The target is the large ribosomal subunit protein uL10 from Thermodesulfobacteriota.

Target sequence: MLTRKQKEEIVQKLRKEFEEVPAVFVTTFRAMTAEESNELRKKLREKGARYQVVKNTLLRRASSGTPAEPLQEFIEGPTGVAICYEDPVEVAKVLVEFAKEHESLINRGGVLGGKPLEAASLEALAKVPPREVLMAQLLGLLQAPMAQFVQLMAAVPRNFLFALNAIKEKKAEEAA

Starting minibinder sequence: DELEELAEEFIEKLDKMEKTGKELQKAIKNFANASEGNYYLEYLKALDKAADFLADLAAAIDVLKEIIEAQKEEEEEAQ

Structure prediction before any mutation:
């Protein structure tokens, strides 16, 4: 049984984190062994997150008035939160995979960038590649069309280039 | 004449492409500089701007193909 002072310390720490972090994920746990709890905490720590088991009333109090307030809609039963300081995609991967392997953990949803994220969206988030891969994919979408454009520009007839210059000179005269 | 009309159309497509290209460049910079909590959301914005730019690029490509085909047909008729 927590003292009033211990409850206040938990709430204050959580409020500080909720104001600073990019994401918070909400879970329900049941019959979680000490071994499972230690493994979950280790995997989350490796990805820049920490797991906190907290009474629902304290969680509601800590999240109120912070960007994490939307998490309140996901609070159900014995609740633990994964507080994500770094990459939410990597944390989502840990939580989704752990829940598949262990019935003791149920993902309820979370908050990303101040917006609520349902459990189904958490599974989609877990499949998102790292930033470097997404950047490569984005730039890769541009390669073939740009190459085609350059090839066609090299194939344009000379008299088309004269027509472009004539239009350019006409526009320069009008601007003057 | 037909060549000048195609050239004016091409310049119009290039102007549109320039505008969407600048928006895409800005979105890519925002994505590259995004925090770990925001990079996926900025990626989605950049992807949307890429779609806009690619549509304008495709329109410019279509005009270039038309110019090349029109010149080819003209040369074949002269022979």
């Amino acid at each position: 049984m927590l003292t009033r002072k211990q409850k206040e310390e938990i709430v204050q720490k959580l409020r500080k984190e909720f104001e600073e972090v990019p994401a918070v994920f909400v879970t329900t746990f049941r019959a979680m062994t000490a071994e499972e709890s230690n493994e979950l905490r280790k995997k989350l720590r490796e990805k820049g997150a920490r797991y906190q088991v907290v009474k629902n009333t304290l969680l509601r109090r800590a999240s109120s008035g912070t960007p994490a307030e939307p998490l309140q809609e996901f609070i159900e039963g014995p609740t633990g939160v994964a507080i994500c300081y770094e990459d939410p995609v990597e944390v989502a991967k840990v939580l989704v995979e752990f829940a598949k392997e262990h019935e003791s953990l149920i993902n309820r949803g979370g908050v990303l960038g101040g917006k609520p994220l349902e459990a189904a969206s958490l599974e989609a988030l877990a499949k998102v590649p790292p930033r470097e891969v997404l950047m490569a994919q984005l730039l890769g979408l541009l390669q073939a069309p740009m190459a085609q454009f350059v090839q066609l520009m090299a194939a344009v007839p000379r008299n088309f280039l004269f027509a472009l210059n004539a239009i350019k000179e006409k526009k320069a005269e009008e601007a003057a | 004449d037909e060549l000048e009309e195609l050239a004016e159309e091409f310049i119009e497509k290039l102007d549109k492409m320039e505008k969407t290209g600048k928006e895409l460049q800005k979105a890519i910079k925002n994505f590259a500089n995004a925090s770990e909590g925001n990079y996926y959301l900025e990626y989605l914005k950049a992807l949307d701007k890429a779609a806009d730019f690619l549509a304008d690029l495709a329109a410019a490509i279509d005009v270039l193909k038309e110019i090349i085909e029109a010149q080819k047909e003209e040369e074949e008729e002269a022979q």

However plausible they may seem, the structures and binding effects described here are computed predictions, not measurements.

## Candidate 1: Y39M

Y39M alters a tyrosine in the binder's second helix that rests against target R131 and L134. Predicted binding is essentially unchanged, and the starting design remains the incumbent. Methionine keeps both partners, while binder F31 gains a backbone hydrogen bond to R131. A flexible nonpolar chain apparently covers this surface about as well as a ring.

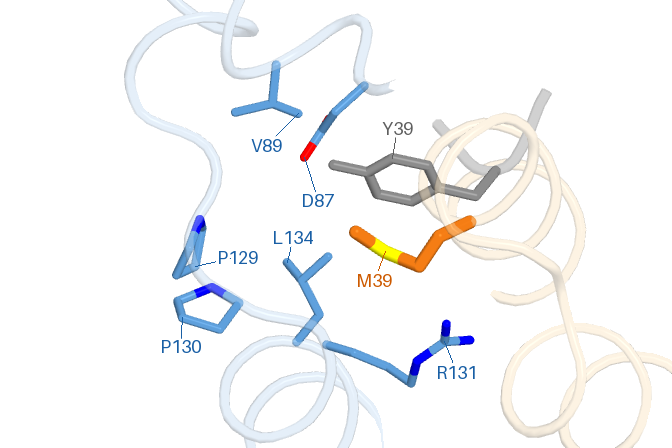
Y39M near target D87, R131 and L134, with the old side chain in gray, the new one in orange and target residues in blue. The close-ups each come from a single predicted structure, whose polar contacts are dashed; only those that persist from model to model count as bonds in the text.

## Candidate 2: E12D+E36S

In the binder's first helix, E12 has no lasting contact with the target. E36, in the loop between the helices, forms a salt bridge with target R131 but also lies near the negative charge of target D87. With E12D+E36S, predicted binding is stronger, and this candidate becomes the incumbent.

D12 remains out of contact, and S36 only grazes target E86, D87, P88 and R131. Relief of repulsion beside an acidic target loop may outweigh the lost salt bridge, although neither change is tested alone.

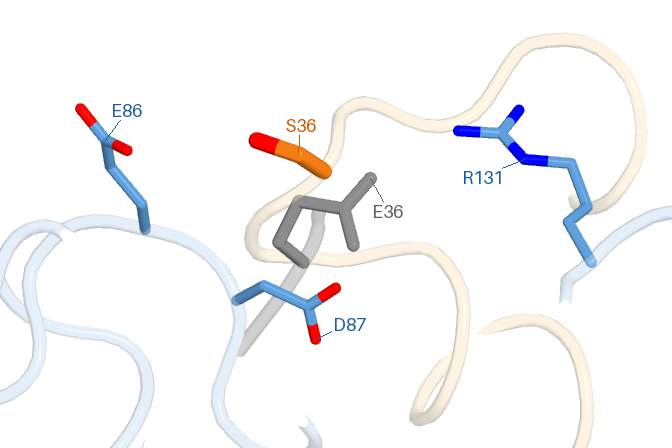
E36S beside target E86, D87 and R131.

## Candidate 3: L14V

L14V shortens a first-helix leucine that leans on target F149. The change makes little difference to predicted binding and is not kept. Valine has no persistent target contact, while binder A7 picks up target L164. Several other binder residues surround F149, which may make this one contact dispensable.

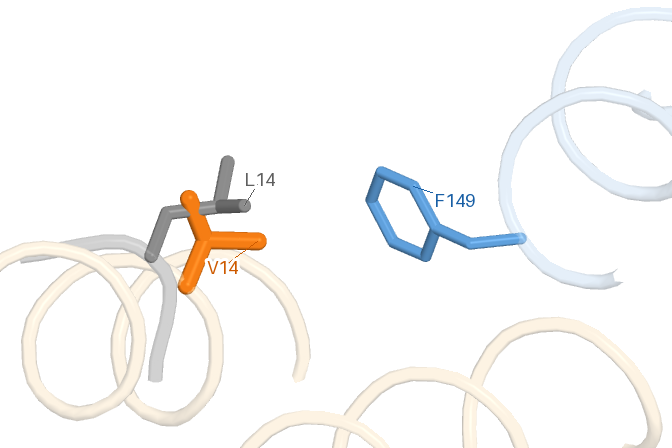
L14V and target F149.

## Candidate 4: I68W

Late in the binder's second helix, I68 lies against target L152, A155 and V156. I68W leaves predicted binding about level, so the incumbent stands. Tryptophan merely brushes A155, and its larger surface adds no packing. The original contacts, near the end of the interface, seem to contribute little.

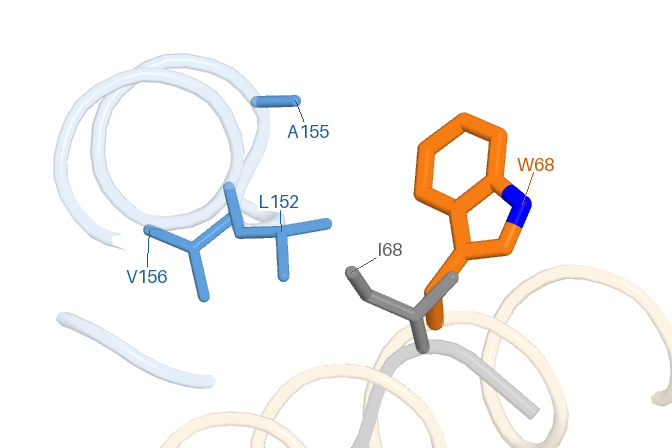
I68W with target L152, A155 and V156.

## Candidate 5: A34W

A34W places a large ring in the binder's loop, where alanine makes a backbone hydrogen bond to target R131. Predicted binding is weaker, and the change is dropped. W34 retains that bond, but binder A32 loses its own backbone bond to R131, and binder Y40 loses touch with target L112. The added bulk probably disturbs how the loop and the adjoining helix sit.

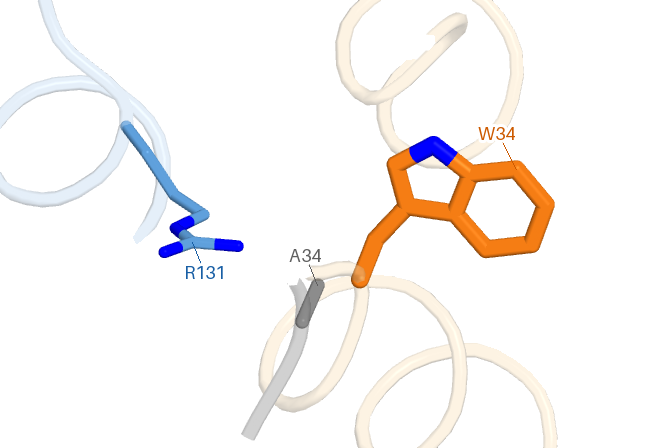
A34W next to target R131.

## Candidate 6: F10L

F10, in the binder's first helix, reaches across target F149, M153, F160 and L164. After F10L, predicted binding is much as before, and the incumbent keeps its phenylalanine. Leucine retains only F160. The contacts do not explain why so much packing can be lost with so little effect.

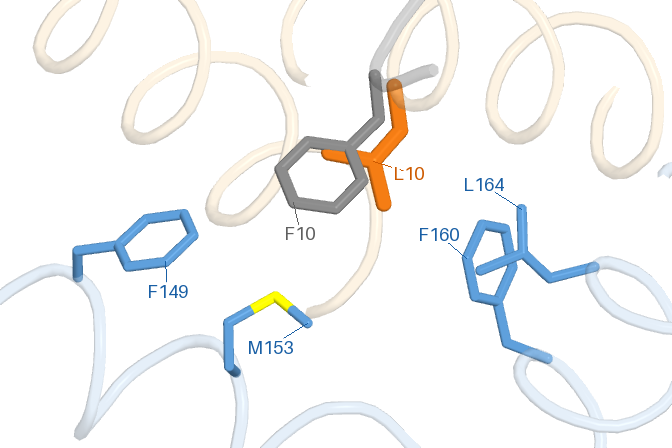
F10L among target F149, M153, F160 and L164.

## Candidate 7: I68L

I68L exchanges the binder isoleucine touching target L152, A155 and V156 for its isomer. There is no appreciable shift in predicted binding, and I68 stays. Leucine contacts A155 alone. Together with the tryptophan result, this suggests that the position is indifferent to the exact shape of a hydrophobic side chain.

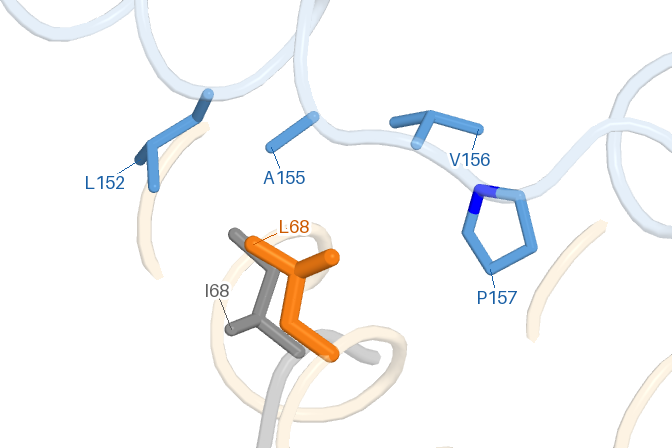
I68L near target L152, A155, V156 and P157.

## Candidate 8: I11L

In the incumbent, first-helix residue I11 meets target L164 and K171. Predicted binding holds steady with I11L, which is not adopted. Leucine keeps L164 and trades K171 for target I167, apparently replacing one modest contact with another of similar value.

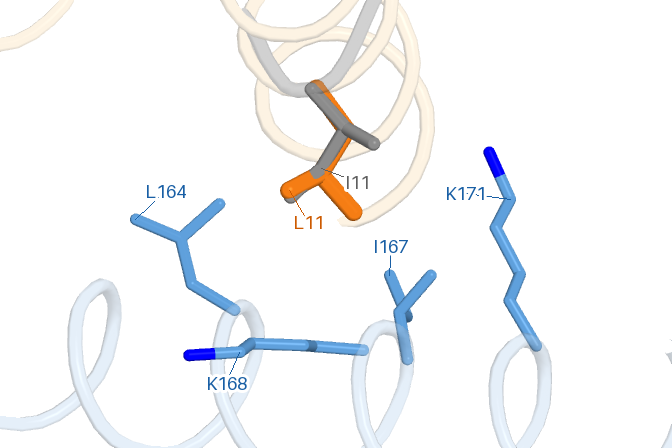
I11L alongside target L164, I167, K168 and K171.

## Candidate 9: I11R+M17L

I11R+M17L alters two first-helix residues, the isoleucine against target L164 and K171 and a methionine against target F149. The pair neither strengthens nor weakens predicted binding noticeably, and the incumbent is retained.

R11 lies along target I167, presumably using the nonpolar stretch of its side chain, while L17 makes only glancing contact with F149. Both positions look tolerant, though opposing effects could be hidden in the combination.

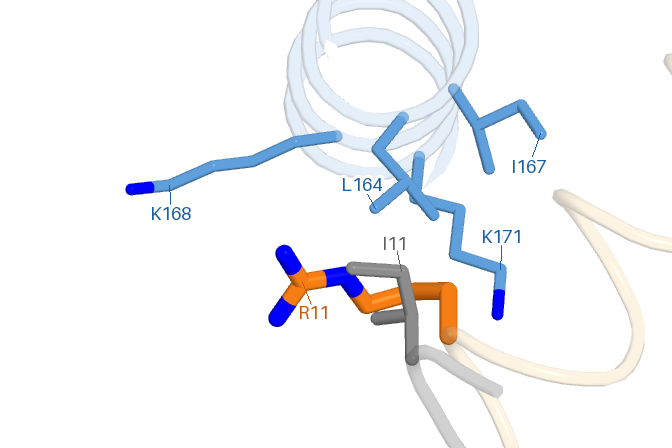
I11R with target L164, I167, K168 and K171.

## Candidate 10: I11L+Y40Q

Here the binder's I11, which touches target L164 and K171, changes together with Y40, whose ring sits early in the second helix among target V89, L112, L125 and V128. I11L+Y40Q gives weaker predicted binding and is set aside.

Q40 holds only V89, and neighboring binder L41 loses target L112. L11 again meets L164 and I167, and binder E4 and A7 gain contacts with target I167 and L164, respectively. Since I11L alone is neutral, Y40Q is the likely cause: a polar amide is a poor substitute for an aromatic ring in a hydrophobic pocket.

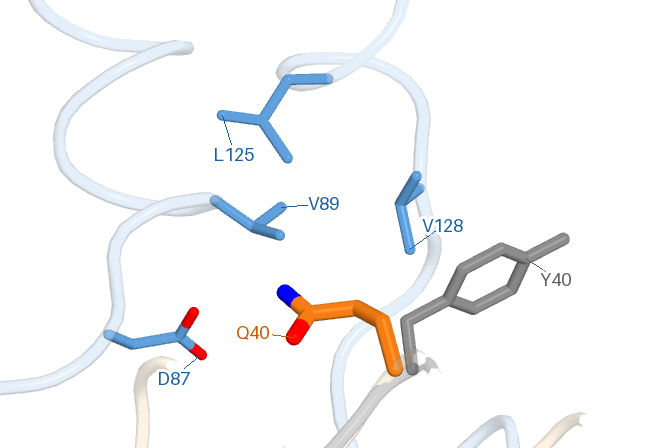
Y40Q near target D87, V89, L125 and V128, with the old binder laid onto the new pose.

## Candidate 11: Y40N

Y40N, made alone, replaces the same binder tyrosine between target V89, L112, L125 and V128. The incumbent stays, because predicted binding is weaker. Asparagine only skims target V128 and L134. Binder L41 again loses target L112, and binder Y39 exchanges its packing against target D87 for P130. Both amides therefore point to a need for a large, mostly nonpolar group that fills the pocket and perhaps steadies its neighbors.

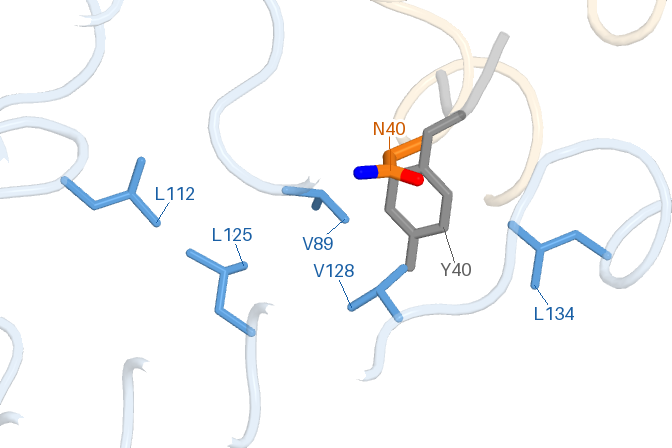
Y40N amid target V89, L112, L125, V128 and L134.

## Candidate 12: I67V

I67V trims a second-helix isoleucine that contacts target V156 and F160. Predicted binding comes out about the same, and the change is not carried forward. Valine preserves both contacts and adds target P157, while binder A7 gains target A163 and L164. The smaller branched side chain seems sufficient here.

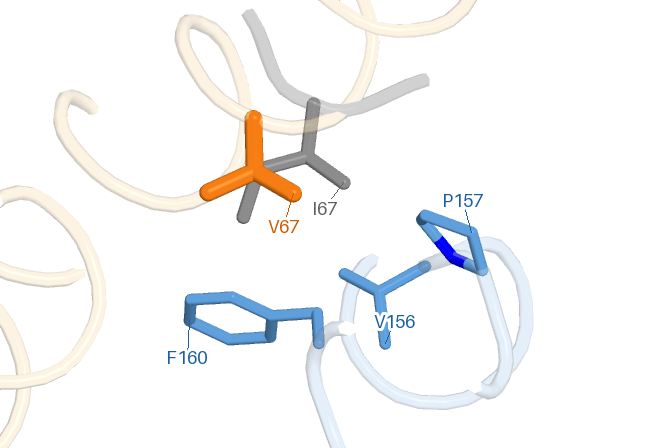
I67V against target V156, P157 and F160.

## Candidate 13: G37A

The binder's loop glycine G37 makes only faint contact with target P22, E86, D87 and P88. G37A yields stronger predicted binding and becomes the incumbent. Alanine settles against E86, and binder S35 gains a backbone hydrogen bond to target R131. The methyl group supplies a little packing and, because alanine permits fewer backbone conformations than glycine, may also hold the loop in a favorable shape.

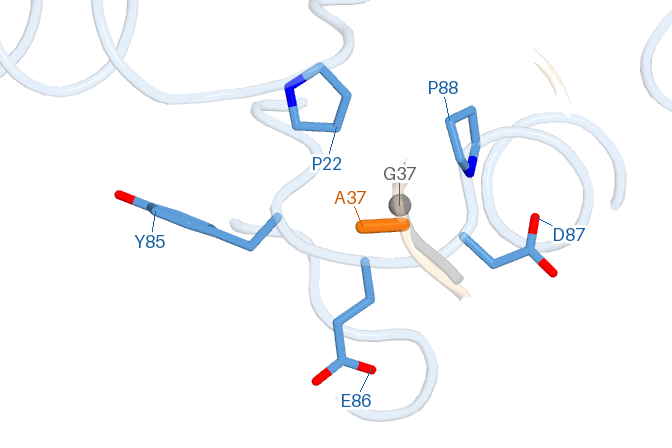
G37A beside target P22, Y85, E86, D87 and P88.

## Candidate 14: A34H

A34H introduces histidine at the binder's loop alanine, whose backbone is hydrogen bonded to target R131. Predicted binding weakens, so A34 is retained.

The bond from position 34 survives, but those around it rearrange. Binder S35 loses its backbone bond to R131 as binder F31 gains one. Binder Y39 gives up both its hydrogen bond and its packing with target D87, bonding instead to the backbone of target P129. As with tryptophan, a ring here seems to unsettle neighboring contacts without adding any of its own.

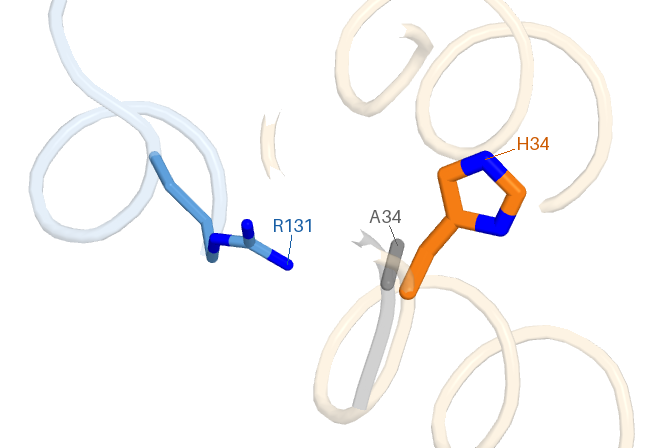
A34H and target R131.

## Candidate 15: N38Y

N38Y enlarges a binder loop residue that scarcely reaches target P22. The result is stronger predicted binding, and this candidate takes over as the incumbent. Tyrosine lies against P22 and forms a hydrogen bond to the backbone of target E20. Aromatic rings pair well with proline, and the longer side chain probably engages a surface that asparagine left mostly unused.

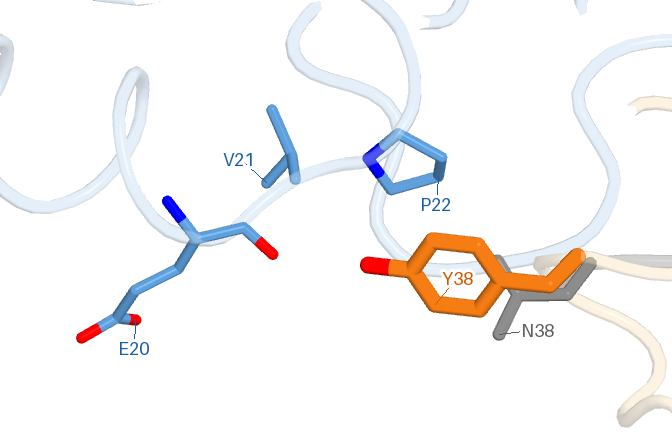
N38Y with target E20, V21 and P22.

## Candidate 16: A50R

A50, in the binder's second helix, is in marginal contact with target L138. For A50R, predicted binding is effectively unaltered, and the incumbent remains.

Arginine extends over target L138, L141 and L142 and hydrogen bonds to the backbone of Q137 and L138, while binder A46 also gains contact with L138. The cost of immobilizing a long side chain and partly burying its charge may cancel these gains.

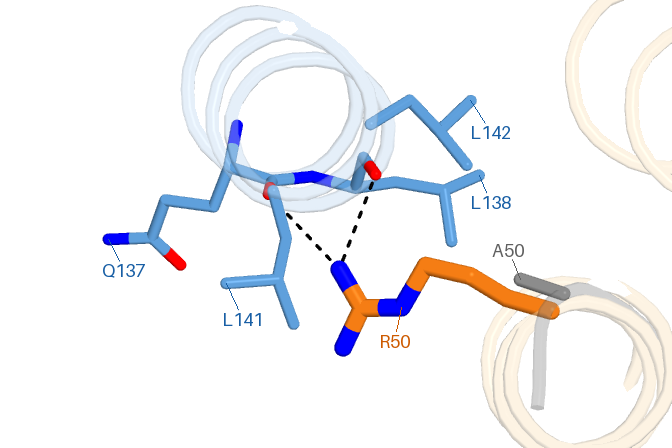
A50R near target Q137, L138, L141 and L142.

## Candidate 17: S36D

S36D returns a negative charge to the binder's loop, where serine lightly touches target E86, D87, P88 and R131. No clear change in predicted binding follows, and serine is kept.

Aspartate restores the salt bridge with R131, but binder F31 no longer rests against R131 and binder Y39 loses target L134. These effects may offset one another. Aspartate is shorter than the original glutamate and shows no close approach to the charge of D87, which could explain why an acid is tolerated this time.

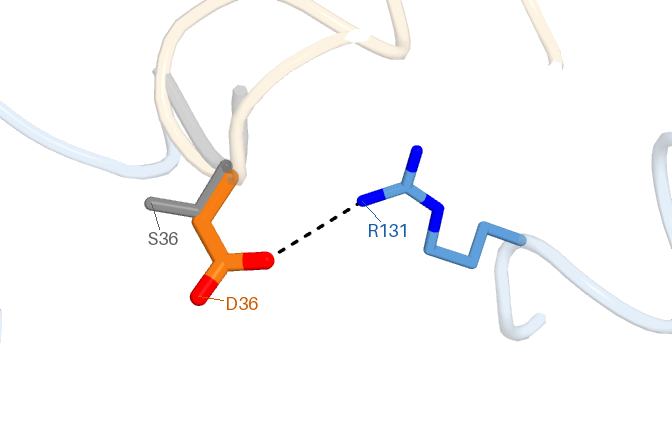
S36D next to target R131.

## What the target favors

The best design is candidate 15, which carries E12D+E36S+G37A+N38Y. Its predicted binding is far stronger than that of the starting design, and its interface is modelled with confidence.

Final sequence: DELEELAEEFIDKLDKMEKTGKELQKAIKNFANASSAYYYLEYLKALDKAADFLADLAAAIDVLKEIIEAQKEEEEEAQ

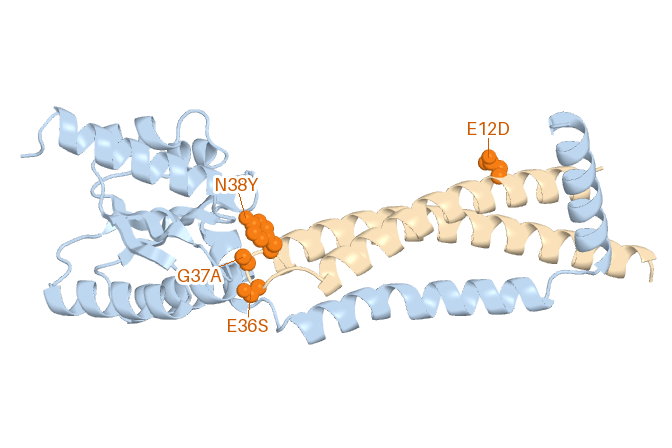
The final complex, with the target in pale blue, the binder in pale orange and side chains that differ from the start as orange spheres.

The predictions favor a broad hydrophobic face along the target's helices. Binder L24, I28, F31, Y43, F53 and L54 cover the stretch from target L134 to M146, while L57, I61 and L64 gather around F149, and L3, A7, F10 and I67 around F160. Many of these residues are never varied, so their importance is inferred from contacts alone. The substitutions tried at binder positions 10, 11, 14, 17, 50, 67 and 68 have little effect, even where they add contacts.

Predicted binding is most sensitive in and just after the binder's loop. Position 40 favors a large aromatic side chain among target V89, L112, L125 and V128, and position 38 favors a tyrosine that reaches target P22 and the backbone of E20. Alanine is preferred to glycine at 37, and alanine at 34 suits the backbone hydrogen bonding around target R131. Serine or aspartate serves at 36, where a salt bridge to R131 appears optional. The predictions argue against bulky rings at 34, polar amides at 40 and, more tentatively, a glutamate at 36 that brings its charge close to target D87.